Comparing antibody variants against a HicA family toxin

The target is a type II toxin-antitoxin system HicA family toxin from Marinobacteraceae: MKRISSNKDVNKLVHRLRREGWVYQSGKKHGKAELPGIGKVIIPKSPSDRKALLNLTRDIRHLEQQRCWNNA

The starting antibody Fv, numbered sequentially along each chain, is: VH: EVQLVQSGAEVKKPGSSVKVSCKASGGLSWKYDISWVRQAPGQGLEWMGGIVLLVDKANYAQKFQGRVTITADESTSTAYMELSSLRSEDTAVYYCARSYLDGYGEMILSWGQGTLVTVSS VL: NFMLTQPHSVSESPGKTVTISCTRSSGSITSKGVYWYQQRPGSAPTTVIYRNDKRPSGVPDRFSGSIDSSSNSASLTISGLKTEDEADYYCQSLDLDLGIMVFGGGTKLTVL

This is the structural model for those sequences.
């Protein structure tokens, strides 16, 4: 199985995003999750706490809302 | 509108546990979260915890850390809250709520009907 | 973490205006949005104001919300009071650092 990150929460998040049509590219210090035609979110390889995961969730949901508007 | 239908009222003895279910019509979606809020008789609303469905990660109020477990089963569209080591002061109505976290904060979008849990000897 | 403090009760006559305050104990009231819930006796709460000052569909325009940065507080204002407005009202905001919802203590509104 291809490892995305050493952080289990990051791996779960990226796997779920891929099922929803996001594209993930791993980088040196962090990865990028892109919703094609909409935007990108930077995903740290090792978020330090729950606040970081909540902030990331908020950012992802923001782009998903823009997907709905653009599909109208 | 999503309806949240909770399991029925329960009477429990001190020291036992309770598990309340919350079924979401239309299903559980990773775009939303489930929060649990309780209300003791004559008292205000108290947030117990919630689960961020995007990553299946629960977060709890400090008061309940170690006694509460919040889970979700997407295949049955049902969220659960289990509270252990029950005391008489845990007598309350327990609400599940569908919530949404964004850049402004976290809003409750809809509430379940509530589940009365009575803890008595 | 912070607390949200509300008056325990307020009362006012039908047709008049009432304001319910919600004061944040630490950190700025403007750091996250404030949400207001109405709970009638025997019922689950419902949202009457979101993101400080916005009304969900179906909420009368006599309900309004506001923020006062100088007193670090939010307010729910109900004009043209009706007896059906008699309920408990709760403010709520997010403590993002802890990832928790914070509710105010609630205010019992009596319409006499």
């Amino acid at each position: 199985m291809k490892r995305i990150s050493s952080n289990k929460d990051v791996n779960k998040l990226v796997h779920r995003l891929r099922r929803e049509g996001w594209v993930y590219q791993s980088g040196k210090k962090h990865g990028k999750a892109e919703l094609p035609g909409i935007g990108k979110v930077i995903i740290p390889k090792s978020p330090s706490d729950r606040k970081a995961l909540l902030n990331l969730t908020r950012d992802i949901r923001h782009l998903e809302q823009q997907r709905c508007w653009n599909n109208a | 509108e999503v309806q949240l239908v909770q399991s029925g009222a329960e009477v429990k003895k001190p020291g036992s546990s309770v598990k309340v279910s919350c079924k979401a019509s239309g299903g559980l979606s990773w775009k939303y979260d489930i929060s649990w809020v309780r209300q003791a008789p004559g008292q205000g609303l108290e947030w117990m915890g919630g689960i961020v469905l995007l990553v299946d990660k629960a977060n709890y109020a400090q008061k309940f850390q170690g006694r509460v477990t919040i889970t979700a089963d997407e295949s049955t569209s049902t969220a659960y809250m289990e509270l252990s080591s029950l005391r008489s002061e845990d007598t309350a109505v327990y609400y599940c709520a569908r919530s949404y976290l964004d850049g402004y904060g976290e809003m409750i979008l809809s509430w379940g009907q509530g589940t009365l849990v009575t803890v008595s000897s | 973490n912070f607390m949200l403090t509300q008056p325990h009760s307020v009362s006012e006559s039908p047709g008049k205006t009432v304001t319910i305050s919600c004061t944040r104990s630490s950190g700025s009231i403007t750091s996250k949005g404030v949400y207001w819930y109405q709970q009638r006796p025997g019922s689950a709460p419902t949202t009457v104001i979101y993101r400080n000052d916005k009304r969900p569909s179906g909420v009368p325009d006599r309900f309004s919300g506001s923020i006062d940065s100088s007193s670090n507080s939010a307010s729910l204002t109900i004009s043209g009071l009706k007896t059906e407005d008699e309920a408990d009202y709760y403010c709520q905001s997010l403590d993002l650092d802890l990832g928790i919802m914070v509710f105010g203590g609630g205010t019992k509104l009596t319409v006499l």

All structures and outcomes here come from computed predictions of the interface, and no affinity has been measured.

What happens with aspartate in place of heavy Leu53? Predicted affinity is lower, so the starting design remains the current lead. This CDR-H2 leucine hydrogen bonds through its backbone to target Arg16. An acid might seem a natural partner for arginine, but the variant cannot be placed reliably on the target, so its contacts offer no explanation.

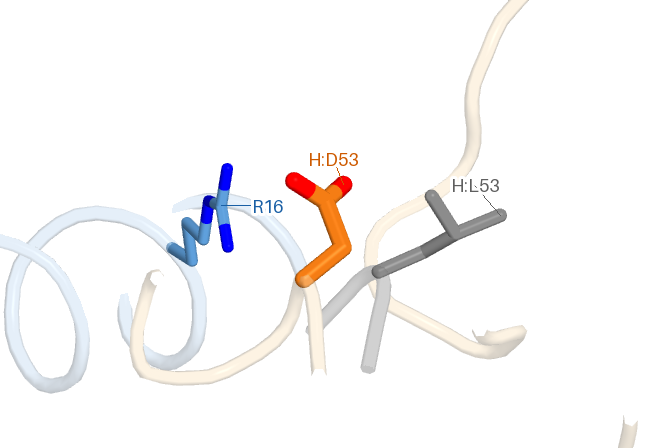
Aspartate in place of heavy Leu53 near target Arg16, with the old side chain gray, the new one orange and the target blue. The close-ups each come from a single predicted structure, whose polar contacts are dashed; the text goes by what most predictions agree on, which may be fewer bonds.

What about tyrosine in place of heavy Leu54, leucine in place of heavy Val55 and tryptophan in place of heavy Asp102? Together they lower predicted affinity, and none is kept. In the current lead, heavy Leu54 nestles among target Leu13, Arg16, Thr57 and Ile60, heavy Val55 meets target Leu13, and heavy Asp102 grazes target Arg58. All the replacements are larger, so crowding is plausible, but there is no dependable structure and no single mutation can be blamed.

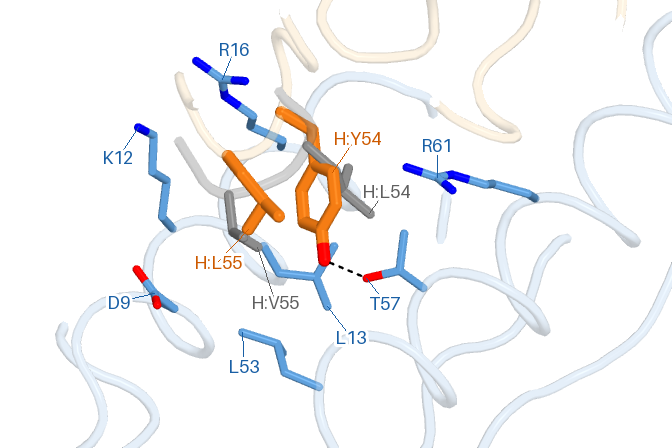
Tyrosine in place of heavy Leu54 and leucine in place of heavy Val55, with target residues including Leu13, Arg16 and Thr57.

How does aspartate in place of heavy Leu101 fare? Predicted affinity is about the same, and the leucine stays. This CDR-H3 position trades a contact with target Leu54 for one with target Arg58, while heavy Tyr100 stops resting against target Arg61. An acid near arginine may make up for the lost nonpolar contact, although no salt bridge appears.

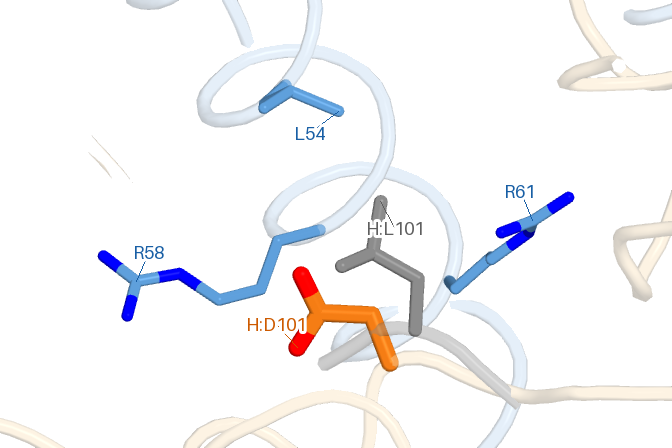
Aspartate in place of heavy Leu101, with target Leu54, Arg58 and Arg61.

What does tyrosine in place of heavy Leu54 do alone? The variant has lower predicted affinity and is set aside. The leucine lies against helical target residues, including the hydrophobic Leu13 and Ile60, and its backbone hydrogen bonds to target Arg16. With tyrosine, the modelled complex is too uncertain to read. A reasonable inference is that the site suits a branched aliphatic side chain better than a long ring with a polar tip.

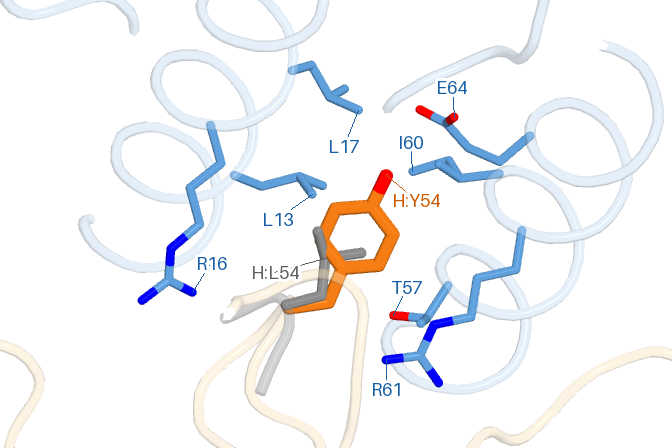
Tyrosine in place of heavy Leu54, with target residues including Leu13, Arg16, Thr57 and Ile60.

What happens with histidine in place of heavy Gly103? Predicted affinity is higher, and this variant becomes the current lead. Glycine has no side chain and only brushes target Arg58, whereas histidine settles against it. The ring probably helps by giving CDR-H3 more surface to lay along the target helix.

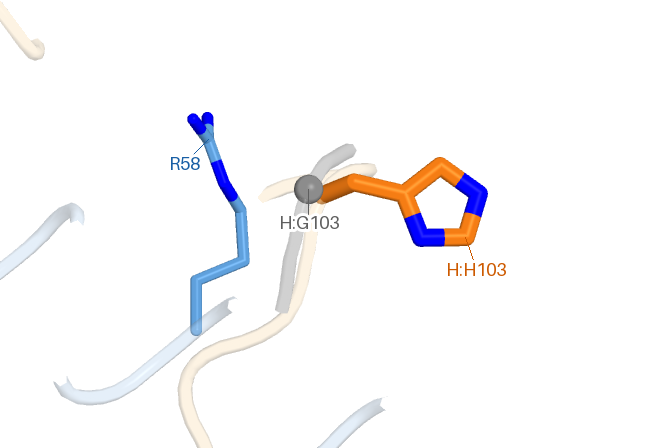
Histidine in place of heavy Gly103, with target Arg58.

Does leucine in place of heavy Val52 make a difference? It leaves predicted affinity essentially unchanged, so valine is retained. The valine sits against target Thr57, while the longer leucine meets target Leu54 instead. This looks like an exchange of contacts of similar worth.

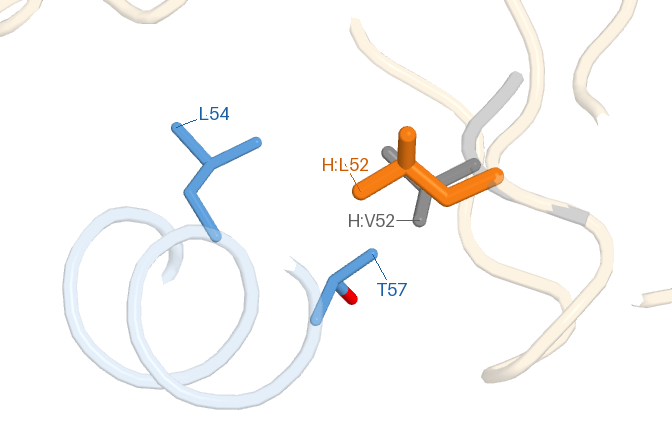
Leucine in place of heavy Val52, with target Leu54 and Thr57.

How about tryptophan in place of heavy Lys31? Predicted affinity holds level, and the mutation is not kept. The CDR-H1 lysine makes a backbone hydrogen bond to target Arg61. Tryptophan gives that up and spreads across target Glu20, Ile60 and Glu64. The added surface, much of it acidic, may only repay the lost bond.

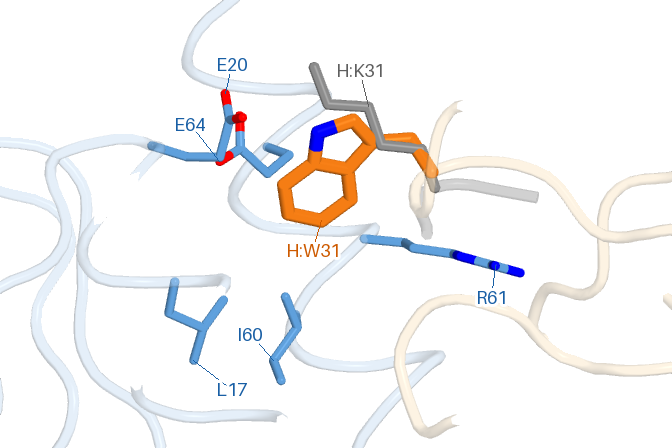
Tryptophan in place of heavy Lys31, with target residues including Glu20, Ile60, Arg61 and Glu64.

What follows from asparagine in place of light Asp97? There is no clear change in predicted affinity, and the current lead stands. The CDR-L3 aspartate forms a salt bridge with target Lys51, which the neutral asparagine hardly reaches. That bridge seems to add little, perhaps because pairing charges costs them favorable interactions with water.

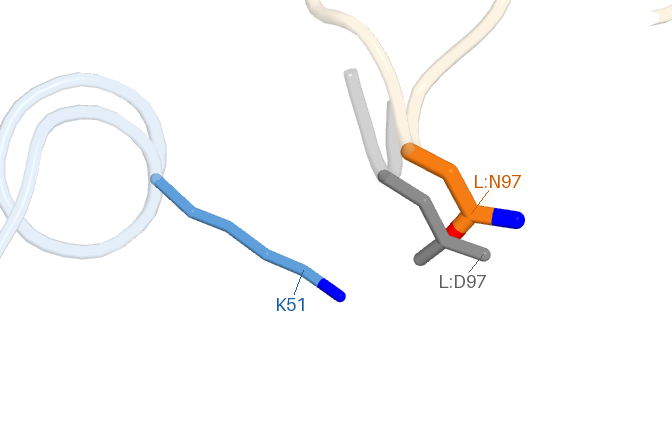
Asparagine in place of light Asp97, with target Lys51.

What about leucine in place of heavy Lys57? Predicted affinity is much higher, making this variant the current lead. The CDR-H2 lysine forms a salt bridge with target Asp9 and touches target Leu53. Leucine loses the bridge but lies against target Arg50, Leu53 and Leu54. The likely reason for the gain is that a hydrophobic side chain matches those target leucines, and removing a positive charge near target Arg50 may also help.

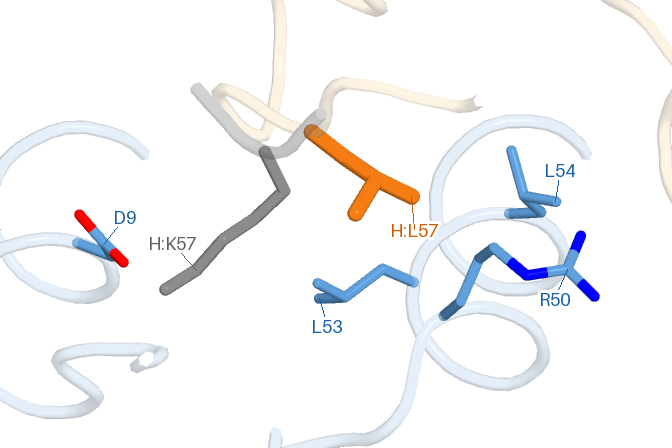
Leucine in place of heavy Lys57, with target Asp9, Arg50, Leu53 and Leu54.

How do serine in place of heavy Trp30, glutamine in place of heavy His103 and glutamate in place of light Leu98 fare together? The combination gives higher predicted affinity, and all three enter the current lead. Serine keeps the tryptophan's contact with target Arg16, drops the one with target Glu20 and makes a backbone hydrogen bond to target Arg61. The histidine by now rests against target His62, and glutamine preserves that contact while adding a hydrogen bond to target Gln65. Glutamate retains a backbone hydrogen bond to target Arg50 and adds salt bridges to target Arg50 and Lys51.

Elsewhere, heavy Leu54 regains side-by-side contact with target Arg16, and heavy Tyr100 regains a hydrogen bond to target Gln65. The added polar interactions may contribute, but this variant alone cannot show which mutation matters.

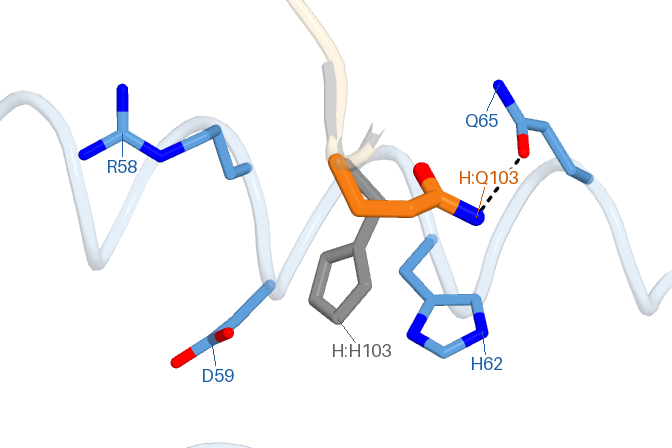
Glutamine in place of heavy His103, with target Arg58, Asp59, His62 and Gln65.

What does tyrosine in place of light Glu98 do? Predicted affinity stays about where it is, and glutamate is retained. The salt bridges to target Arg50 and Lys51 disappear along with the backbone hydrogen bond, leaving only glancing contact with target Arg50 and Leu54. The interface apparently depends little on this position.

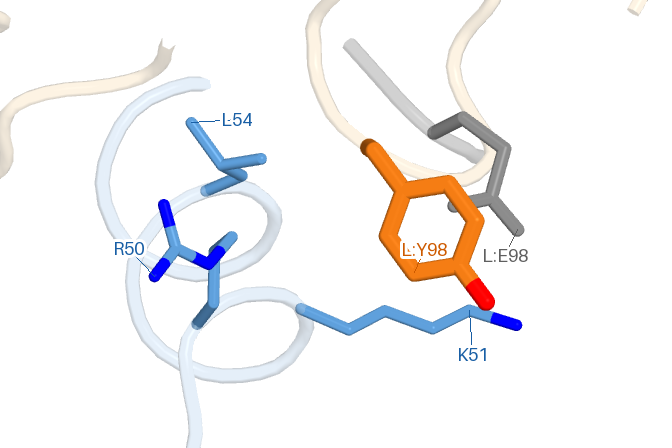
Tyrosine in place of light Glu98, with target Arg50, Lys51 and Leu54.

And leucine in place of light Glu98, restoring the original residue? The variant matches the current lead in predicted affinity and does not replace it. Leucine holds the backbone hydrogen bond to target Arg50 but cannot form the salt bridges. This isolates one part of the earlier triple mutation and suggests that its gain owes more to heavy Ser30, heavy Gln103 or both.

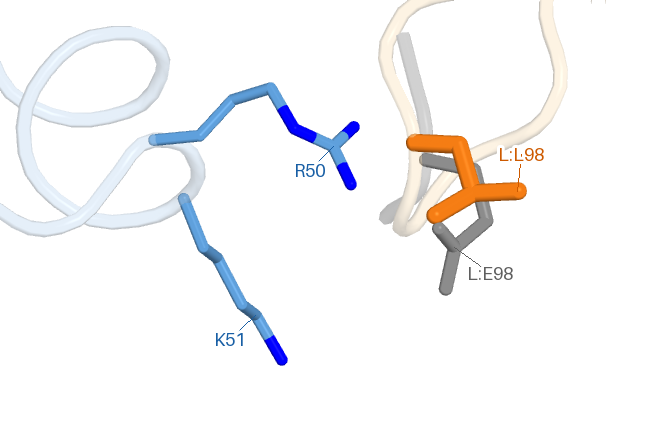
Leucine in place of light Glu98, with target Arg50 and Lys51.

Does arginine in place of heavy Lys31 make a difference? Predicted affinity is much the same, so lysine stays. Both residues touch target Glu20 and hydrogen bond through the backbone to target Arg61. Arginine adds a salt bridge to that glutamate, another charge pair that seems to bring little net benefit.

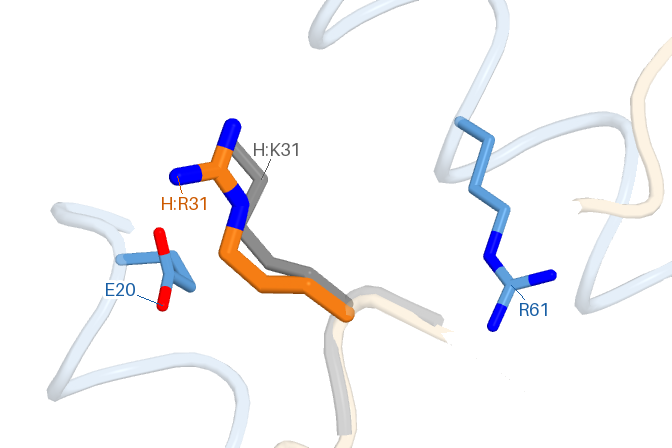
Arginine in place of heavy Lys31, with target Glu20 and Arg61.

What happens with leucine in place of heavy Val55, asparagine in place of heavy Gln103 and alanine in place of light Gly33? Predicted affinity is much lower, and the set is dropped. Like valine, the leucine contacts target Leu13 and Leu53. The shorter asparagine keeps target His62 and picks up target Arg58, but loses the hydrogen bond to target Gln65. Light position 33 has no consistent contact with the target either way.

Further off, heavy Lys31 loses its hold on target Glu20 and Arg61, and target Arg50 hydrogen bonds to the backbone of heavy Ala58 instead of to heavy Asn59. These scattered changes suggest a shift in how the loops sit, which cannot be assigned to any one mutation.

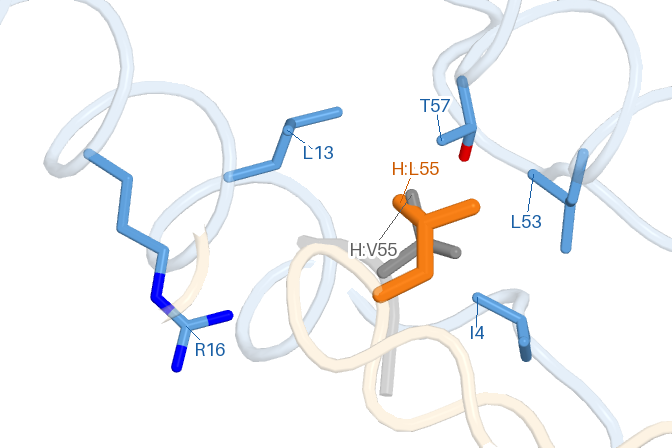
Leucine in place of heavy Val55, with target residues including Leu13, Arg16 and Leu53.

How does tyrosine in place of heavy Leu101 fare? It makes no appreciable difference to predicted affinity and is not adopted. In the current lead, the leucine leans on target Arg58 and makes a backbone hydrogen bond to target Arg61. Tyrosine keeps both, reaches target Leu54 and Thr57, and hydrogen bonds to target Arg58. Meanwhile heavy Leu54 no longer lies against target Arg16, which may offset the additions.

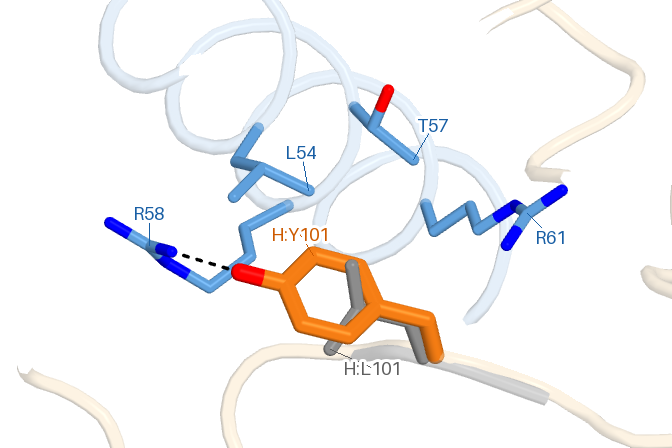
Tyrosine in place of heavy Leu101, with target Leu54, Thr57, Arg58 and Arg61.

What about aspartate in place of light Leu96? Predicted affinity is comparable, and leucine remains. The leucine rests against target Arg58, while aspartate forms a salt bridge with it. Arginine has both a hydrocarbon stem and a charged tip, and the two ways of meeting it appear about equally useful here.

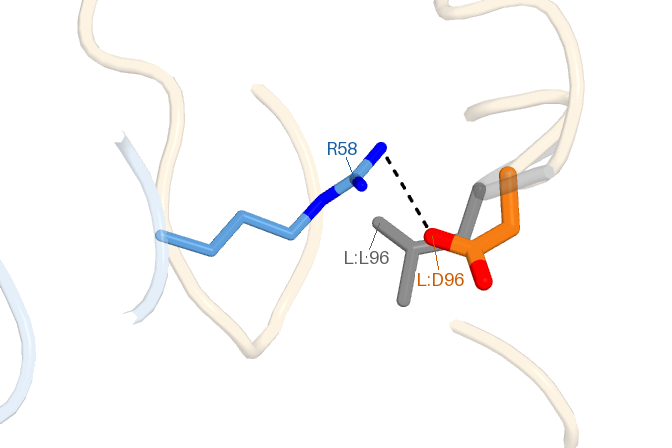
Aspartate in place of light Leu96, with target Arg58.

What does leucine in place of heavy Tyr100 do? Predicted affinity holds steady, and the current lead keeps its tyrosine. Leucine preserves the contact with target Arg61 but cannot make the hydrogen bond to target Gln65, while heavy Asn59 gains contact with target Arg50. The bond may be dispensable, or the new contact may compensate.

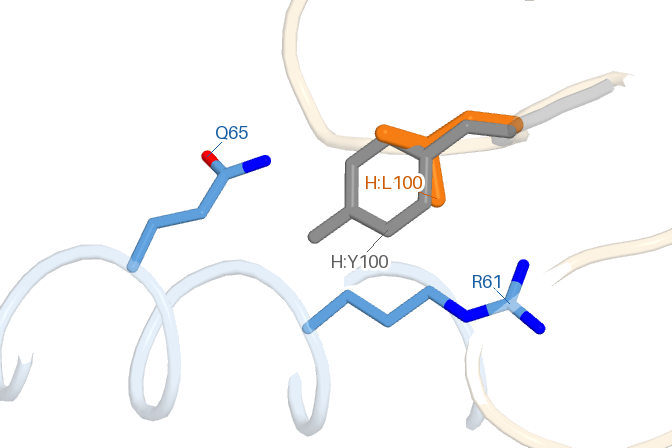
Leucine in place of heavy Tyr100, with target Arg61 and Gln65.

The best design overall has serine in place of heavy Trp30, leucine in place of heavy Lys57, glutamine in place of heavy Gly103 and glutamate in place of light Leu98. Its interface is confidently modelled, and its predicted affinity is much higher than that of the starting design. Its sequence is: VH: EVQLVQSGAEVKKPGSSVKVSCKASGGLSSKYDISWVRQAPGQGLEWMGGIVLLVDLANYAQKFQGRVTITADESTSTAYMELSSLRSEDTAVYYCARSYLDQYGEMILSWGQGTLVTVSS VL: NFMLTQPHSVSESPGKTVTISCTRSSGSITSKGVYWYQQRPGSAPTTVIYRNDKRPSGVPDRFSGSIDSSSNSASLTISGLKTEDEADYYCQSLDLDEGIMVFGGGTKLTVL

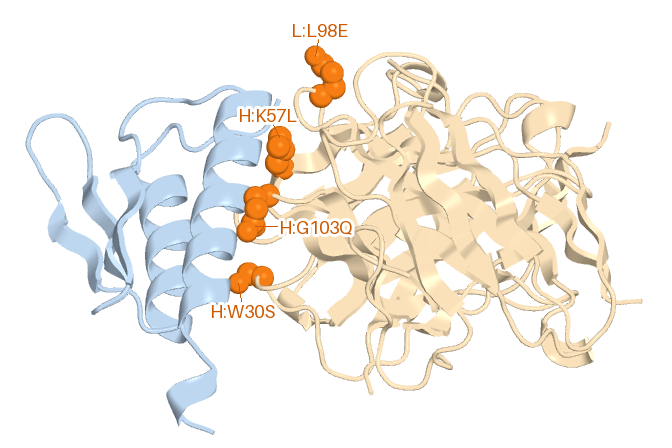
The whole final complex, with the target pale blue, the binder pale orange and side chains that differ from the start as orange spheres.

Against this target, the predictions favor aliphatic side chains in CDR-H2, laid on the nonpolar parts of an arginine-rich helical surface. Heavy Leu57, the most beneficial single mutation, covers target Leu53 and Leu54. Heavy Leu54 meets target Leu13, Thr57 and Ile60, with heavy Val55 alongside. At heavy position 103, they favor a side chain that reaches the target helix: histidine over glycine, and glutamine at least in the company of heavy Ser30.

Polar contacts surround this core. Heavy Asp33 pairs with target Arg61, heavy Asp56 with target Lys12 and Arg16, and heavy Glu74 in the framework with target Arg16, though no variant tests these acids. Individual salt bridges at light positions 96 to 98 or heavy position 31 barely move predicted affinity, and neither do larger rings at heavy positions 31 and 101. The predictions argue against aspartate at heavy position 53 and tyrosine at heavy position 54. Leucine at heavy position 55 also deserves caution, since both variants carrying it have lower predicted affinity, although it is never tested alone.